# Designing a minibinder for a Sporosarcina DUF1805 protein

The target was a DUF1805 domain-containing protein from an unclassified Sporosarcina.

Target sequence: MIDLKAIDIEGHIFFSALFELPKTTLIYVGNNKGYIMCSTLDIGQLNEKLEDSNVIAGIAVEVKTVDQLLEASLEAITYEAEELGIKKGMIGREALLKMV

Starting binder sequence: FLEEFIRIVRSLLRQVSDRRFRRGLRRVLRMLVDVNRRVENGEITDENEIVLAIVEALPVVVKVLVSLVEANQ

A model of the two together, with the target as the first chain:
Amino acid sequence: MIDLKAIDIEGHIFFSALFELPKTTLIYVGNNKGYIMCSTLDIGQLNEKLEDSNVIAGIAVEVKTVDQLLEASLEAITYEAEELGIKKGMIGREALLKMV
Amino acid sequence: FLEEFIRIVRSLLRQVSDRRFRRGLRRVLRMLVDVNRRVENGEITDENEIVLAIVEALPVVVKVLVSLVEANQ
């Protein structure tokens, strides 16, 4: 099952994505600059992939809904996200607003 | 379900004319089709490889979607 929705955060347009695979749920919110996400995927494997791509991204854990992702503390962030002032422990919604 | 995502990407290709968006969407489409073929052939059995492919494709798709919504406002 795939669900894609436009969402508005303080007048800025983002898209949320929910992918339900047989064993994995992927949750993602992003725009044209960067994103935050959560998955049951191994954080180390995911973080390694993202750092190779020079992307602005943050990863949360144990999140099951888009709303939870927006309020979750980010456990990992990419180097490019850090340059925008995004830090570990930042709430997902706040991190997204650094990408506008 | 990769087939559903592939259909979404093909639909977006029909809706956009920007050369950069189209190039990105075609790249993502080729990657997703290849991954789907390899899953069907049993070459990929780890769901993590599927998730990684989706994570690679989503930024390209979302960039297009944001552009389309902004154009309609």
């Amino acid at each position: 099952m795939i669900d894609l929705k436009a969402i508005d955060i303080e007048g800025h347009i983002f898209f949320s994505a929910l992918f339900e695979l047989p064993k994995t749920t992927l949750i993602y919110v992003g725009n044209n600059k960067g994103y935050i996400m959560c998955s049951t995927l191994d954080i180390g494997q995911l973080n390694e992939k993202l750092e190779d791509s020079n992307v602005i991204a943050g990863i949360a854990v144990e999140v099951k809904t888009v709303d939870q992702l927006l309020e979750a503390s980010l456990e990992a962030i990419t180097y490019e996200a850090e340059e925008l002032g995004i830090k570990k422990g930042m709430i997902g919604r706040e991190a997204l607003l650094k990408m506008v | 379900f990769l087939e559903e995502f592939i259909r979404i990407v093909r639909s977006l290709l029909r809706q956009v004319s920007d050369r950069r968006f189209r190039r990105g969407l075609r790249r993502v489409l080729r990657m997703l089709v290849d991954v789907n073929r390899r899953v069907e052939n049993g070459e990929i059995t780890d769901e993590n490889e599927i998730v990684l492919a989706i994570v690679e494709a989503l930024p390209v798709v979302v960039k297009v979607l944001v552009s389309l919504v902004e154009a309609n406002q």

All structures and effects on binding described here were computed, not measured.

## Contacts along the target's strands

The first variant was F5M+L58F+L65K. In the starting binder, F5 lay against target I2 and F19, L58 against A17, F19 and Y28, and L65 against F15. The variant was predicted to fall far short of the starting design, which remained the current lead. No reliable bound structure emerged. Three hydrophobic contacts had been altered together, so no single change could be blamed.

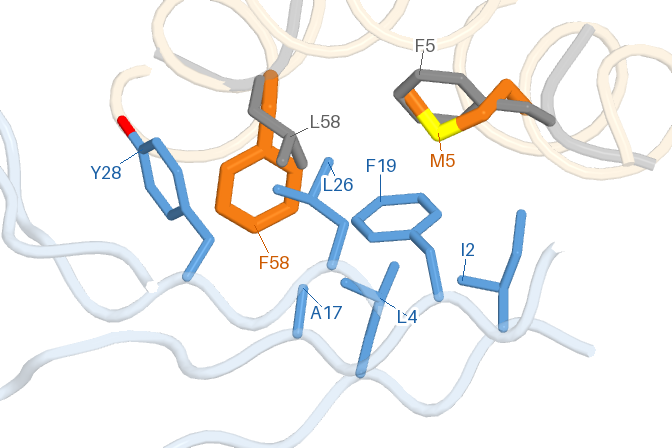
Binder changes L58F and F5M near target I2, A17, F19 and Y28, with old side chains gray, new ones orange and target residues blue. Only one of the repeated predictions is pictured each time, with dashes for its possible hydrogen bonds; some don't hold up in repeat predictions, and the text doesn't count them.

K63Q replaced a lysine in binder helix 3 that touched target N32. With this change, predicted affinity held steady, and the lysine was kept. Glutamine reached the same asparagine, suggesting that the contact did not need a positive charge.

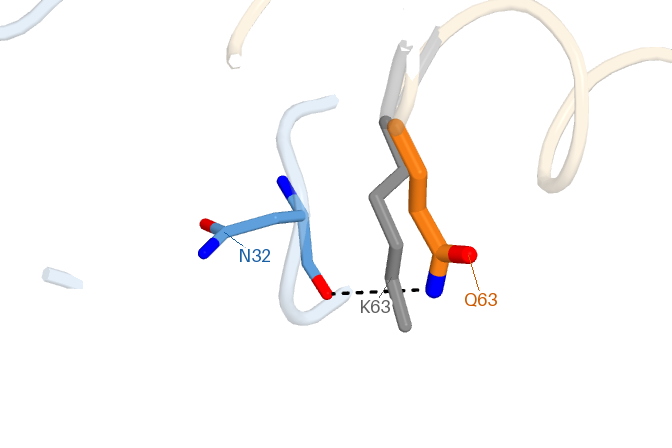
Binder change K63Q beside target N32.

I54V shortened a helix 3 side chain resting on target F19 and L26. The computed effect was favorable for binding, and the variant became the current lead. Valine kept both partners with one carbon fewer. It may have fitted this nonpolar patch more comfortably, although the contacts alone did not explain the gain.

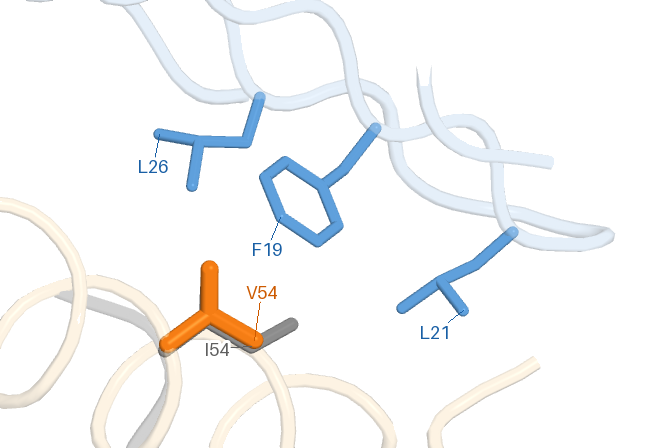
Binder change I54V with target F19, L21 and L26.

V66I enlarged a residue farther along the helix, next to target F15 and N31. It probably left the binder holding the target about as tightly, and it was not adopted. Isoleucine met the same two residues, while binder V69 lost touch with target I13. The extra carbon apparently fitted without adding much.

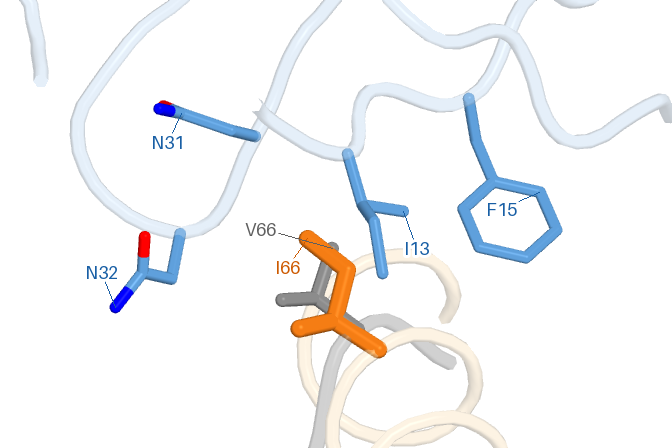
Binder change V66I with target I13, F15, N31 and N32.

## The start of helix 3 and the central patch

E56D shortened the glutamate that formed a salt bridge with target K49. Compared with the current lead, this variant was probably an equally good binder, and E56 stayed. Aspartate made no lasting contact with the target, which implied that the bridge contributed little. Exposed charge pairs often do, since water competes for both partners.

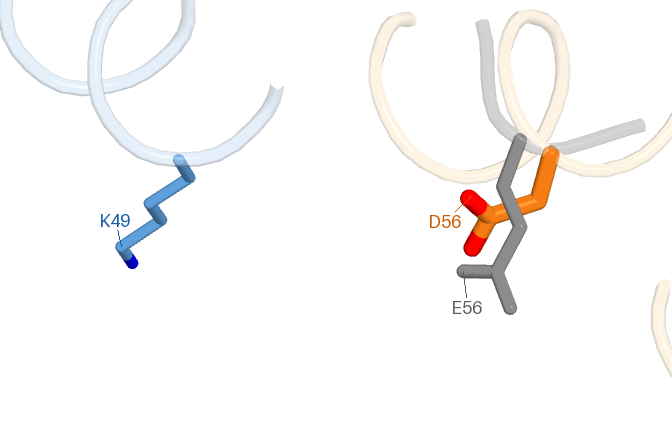
Binder change E56D near target K49.

E47I altered a glutamate that lay along target loop residues L21, P22 and K23, hydrogen bonding to the backbone of K23 and T24 and to the T24 side chain. With isoleucine there, affinity was expected to fall, so the change was dropped. Only a contact with T24 remained. A hydrocarbon side chain cannot accept hydrogen bonds, and their loss was the likely cost.

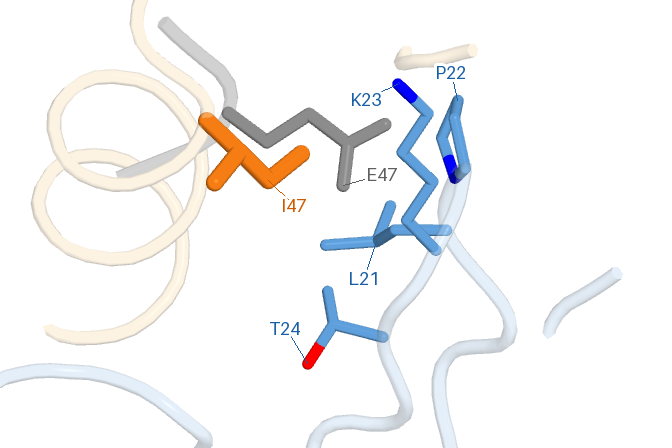
Binder change E47I at the target loop of L21, P22, K23 and T24.

V54F+L58Y+V66L enlarged three helix 3 residues. V54 had touched target F19 and L26, L58 had touched A17, F19 and Y28, and V66 had touched F15 and N31. In the predictions, this set trailed the current lead by a wide margin and was discarded. Binder F54 kept its partners, L66 added target N32, and Y58 hydrogen bonded to the target backbone at F15 and G30. However, binder E47 lost its bond to the T24 side chain, and V55 and V62 lost contact with target L26 and Y28, respectively. The combined bulk may have shifted the helix.

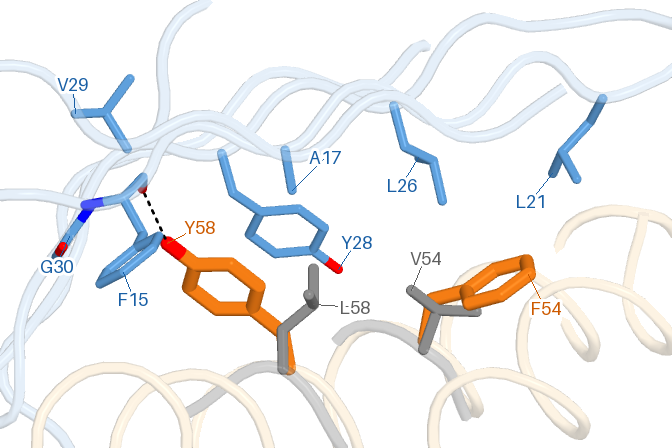
Binder changes L58Y and V54F with target F15, A17, L26, Y28 and G30.

V51L+L58Y+V66D paired the same tyrosine with different changes. Binder V51 had sat against target T24, L26 and L41, L58 against A17, F19 and Y28, and V66 against F15 and N31. Modelled affinity dropped sharply, and the current lead stood. Y58 again bonded to the target backbone, binder L51 exchanged target T24 for L46, and D66 brought a charge against the F15 ring. Binder V55 lost target L26 and M37. New hydrogen bonds seemingly could not offset disturbed packing, though the tyrosine was never tested alone.

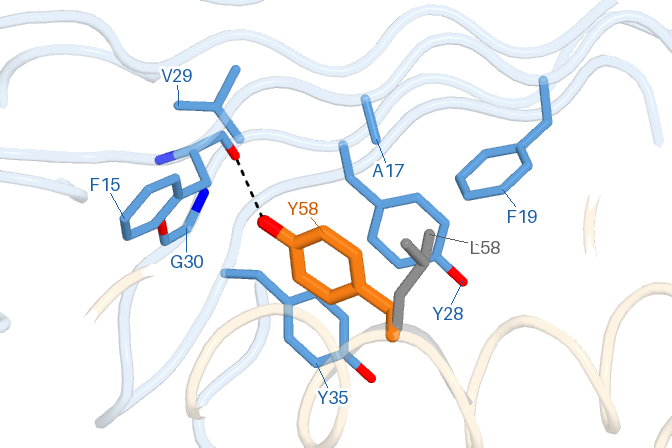
Binder change L58Y with target F15, A17, F19, Y28, G30 and Y35.

F1Y+E4W+L58G involved both the binder's N-terminus and helix 3. F1 had touched target F19 and L21, E4 had touched I2, and L58 had covered A17, F19 and Y28. The computed effect on binding was strongly unfavorable, and none of the changes was kept. Y1 moved to target P22 and W4 reached target M1 and I2, but G58 only grazed Y28, and binder E47 lost its bonds to T24. Glycine leaves a cavity and tends to destabilize helices, making it a plausible but unproven cause.

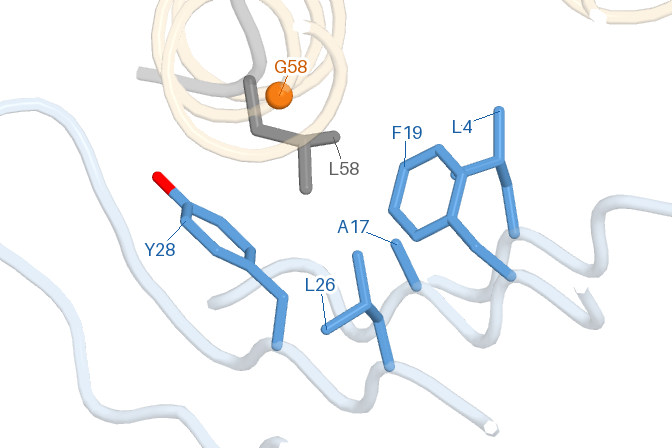
Binder change L58G with target A17, F19, L26 and Y28.

E47V returned to the glutamate hydrogen bonded to target K23 and T24. It probably left the binder holding the target less tightly, and E47 was retained. Valine scarcely reached T24. As with isoleucine, the loop's polar groups had apparently lost a useful partner.

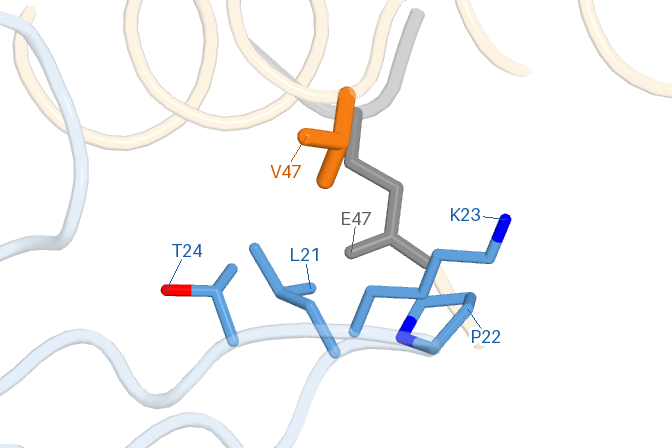
Binder change E47V beside target L21, P22, K23 and T24.

## The two ends of helix 3

L65A trimmed a leucine lying against target F15. Relative to the current lead, this was probably an equally good binder, and the leucine stayed. Alanine still touched F15, although binder I8 lost target L4. A large side chain seemed unnecessary at position 65.

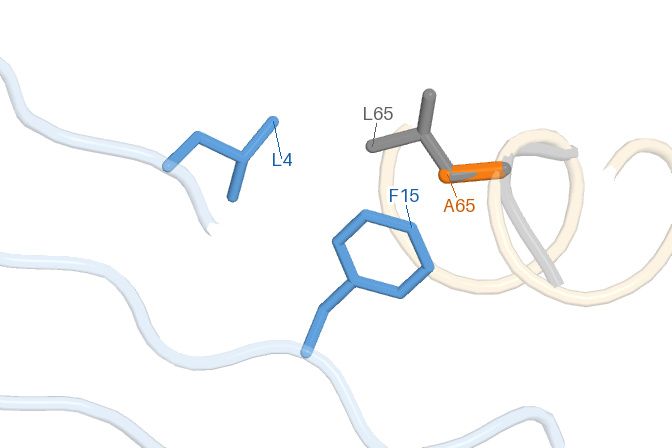
Binder change L65A with target L4 and F15.

E47R+V55E+L65F changed the glutamate bound to target K23 and T24, a valine set among target L26, M37 and L46, and the leucine beside target F15. With these changes, affinity was expected to fall steeply, and the variant was rejected. The complex could not be modelled with confidence. Losing the loop's hydrogen bond acceptor, placing a charge in a nonpolar patch and adding an aromatic ring could each have contributed.

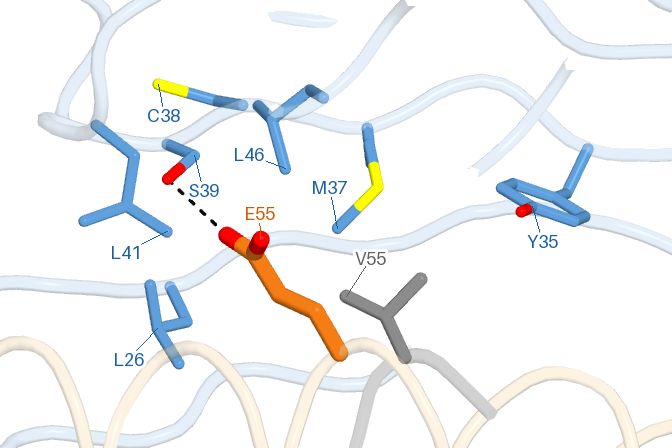
Binder change V55E among target L26, M37, L41 and L46.

In N48A+L52D+V66I, binder N48 had touched target L41, L52 had touched L41 and K49, and V66 had touched F15 and N31. This set was predicted to outperform the current lead and took its place, carrying I54V forward. A48 kept L41, D52 lay only loosely near target L46 and K49, and I66 added target I13. Binder L2 and I50 gained target F19 as F5 and L58 lost it. An acid near K49 may have helped, as may alanine's preference for helices. V66I alone had been neutral, but the gain could not be assigned to any one change.

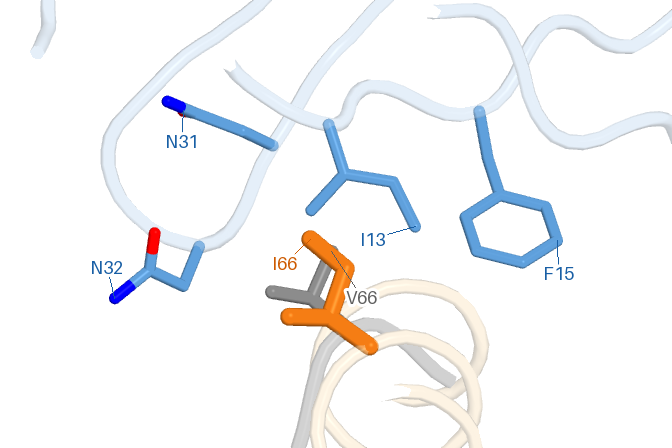
Binder change V66I with target I13, F15, N31 and N32.

E70M replaced a glutamate near the binder's C-terminus that had no persistent target contact. Predicted affinity stayed about level, and the change was not taken up. Methionine found no lasting partner either, so this position probably lay outside the interface.

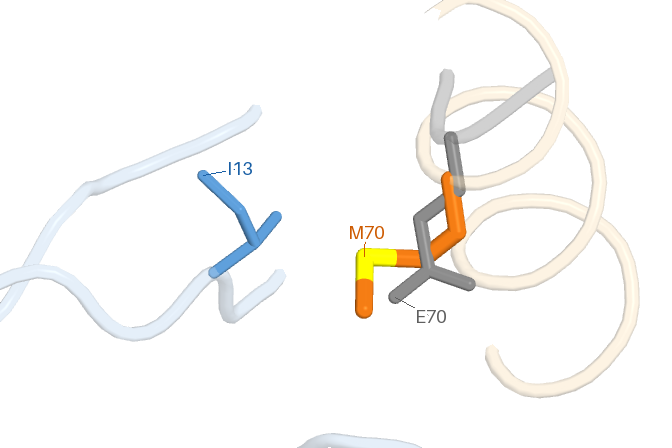
Binder change E70M with target I13.

## Around target F15 and the L21 loop

V62K put a long, charged side chain where valine had met target F15 and N31. The modelled effect was highly unfavorable for binding, and V62 was kept. Lysine hydrogen bonded to target Y28 and the N31 backbone, while contacts shifted as far away as the binder's N-terminus. Those bonds probably did not repay the cost of removing a charge from water in an aromatic setting.

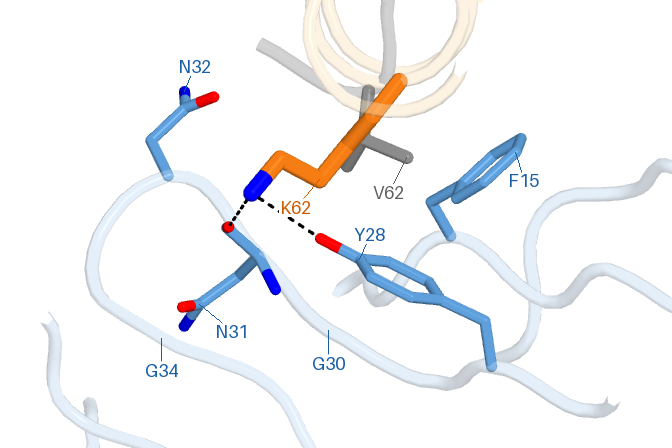
Binder change V62K with target F15, Y28, G30 and N31.

E4Q+F5Y+E47K altered two helix 1 residues touching target I2, along with the glutamate bonded to target K23 and T24. Together they probably left the binder holding the target far less tightly, so the current lead remained. Q4 and Y5 kept I2, and Y5 added target F19, but K47 merely brushed P22 and K23. Binder I50 also lost target F19 and L21. The missing loop bonds fitted the earlier results at position 47, although the other changes may have shared the blame.

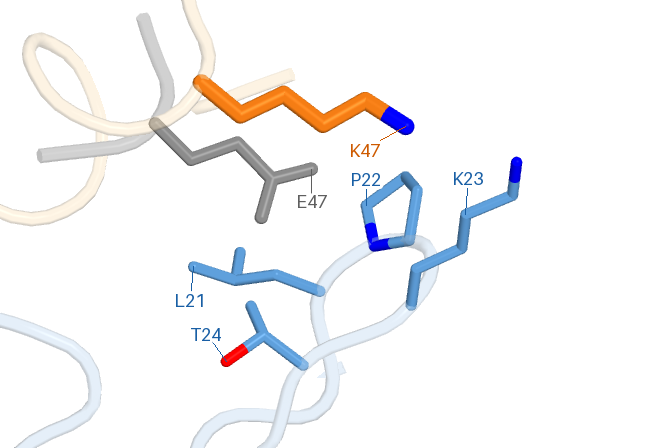
Binder change E47K at target L21, P22, K23 and T24.

L65W placed the largest side chain where leucine had touched target F15. Against the current lead, this was probably a much weaker binder, and it was set aside. Tryptophan reached target A6, I13 and F15, yet binder F5 lost target I2 and E47 lost its close packing with T24. Since alanine had been tolerated, the likely problem was bulk that displaced the binder.

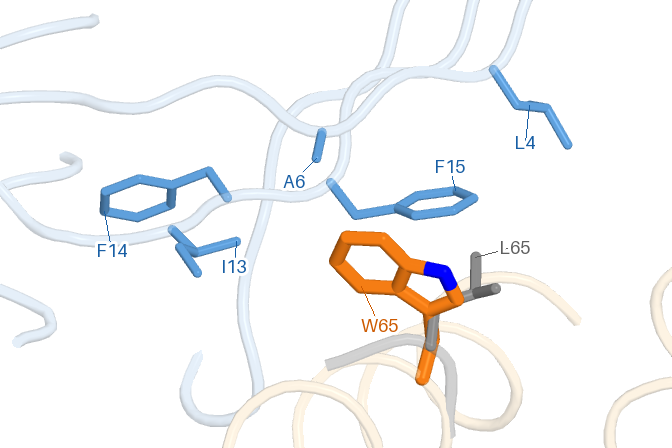
Binder change L65W with target L4, A6, I13 and F15.

F1M replaced the binder's first residue, which lay against target L21 and P22. With methionine there, affinity was expected to rise, and this variant became the current lead. Binder M1 touched only L21, while binder D52 settled against target K49. A flexible side chain may have suited the loop better than a rigid ring, though the contacts gave no clear explanation.

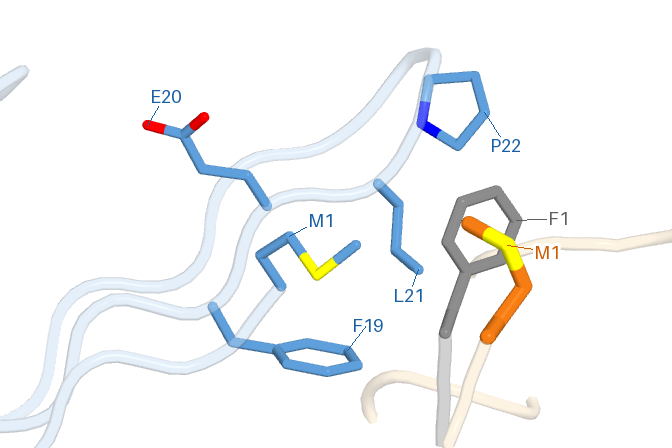
Binder change F1M with target F19, L21 and P22.

## What the target wants from a binder

The best design overall carried F1M+N48A+L52D+I54V+V66I. It had a confidently modelled interface, including a salt bridge from binder D52 to target K49, and was predicted to bind far better than the starting design.

Final binder sequence: MLEEFIRIVRSLLRQVSDRRFRRGLRRVLRMLVDVNRRVENGEITDEAEIVDAVVEALPVVVKVLISLVEANQ

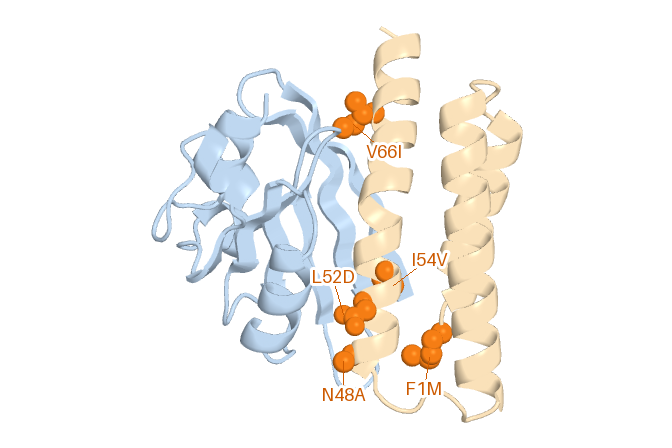
The final complex, with the target pale blue, the binder pale orange and side chains that differ from the start as orange spheres.

The predictions favored a helix presenting modest aliphatic side chains to the target's strands. Binder V51, V54, V55, L58 and V62 formed that face, covering target F15, A17, F19, L26, Y28, M37 and L41. Valine was preferred to isoleucine at 54 and strongly preferred to lysine at 62. Every variant that changed L58 fared much worse, though each also carried other changes.

The clearest polar preference was glutamate at binder position 47, hydrogen bonded to target K23 and T24; no replacement matched it. Around the edges, the predictions favored methionine at position 1 and, as a group, alanine at 48, aspartate at 52 and isoleucine at 66. Positions 56, 63 and 70 tolerated the changes tried, and 65 accepted alanine but not tryptophan.

Overall, the predictions argued against bulky rings, charges or cavities in the nonpolar face of helix 3, even when a change brought extra contacts or hydrogen bonds.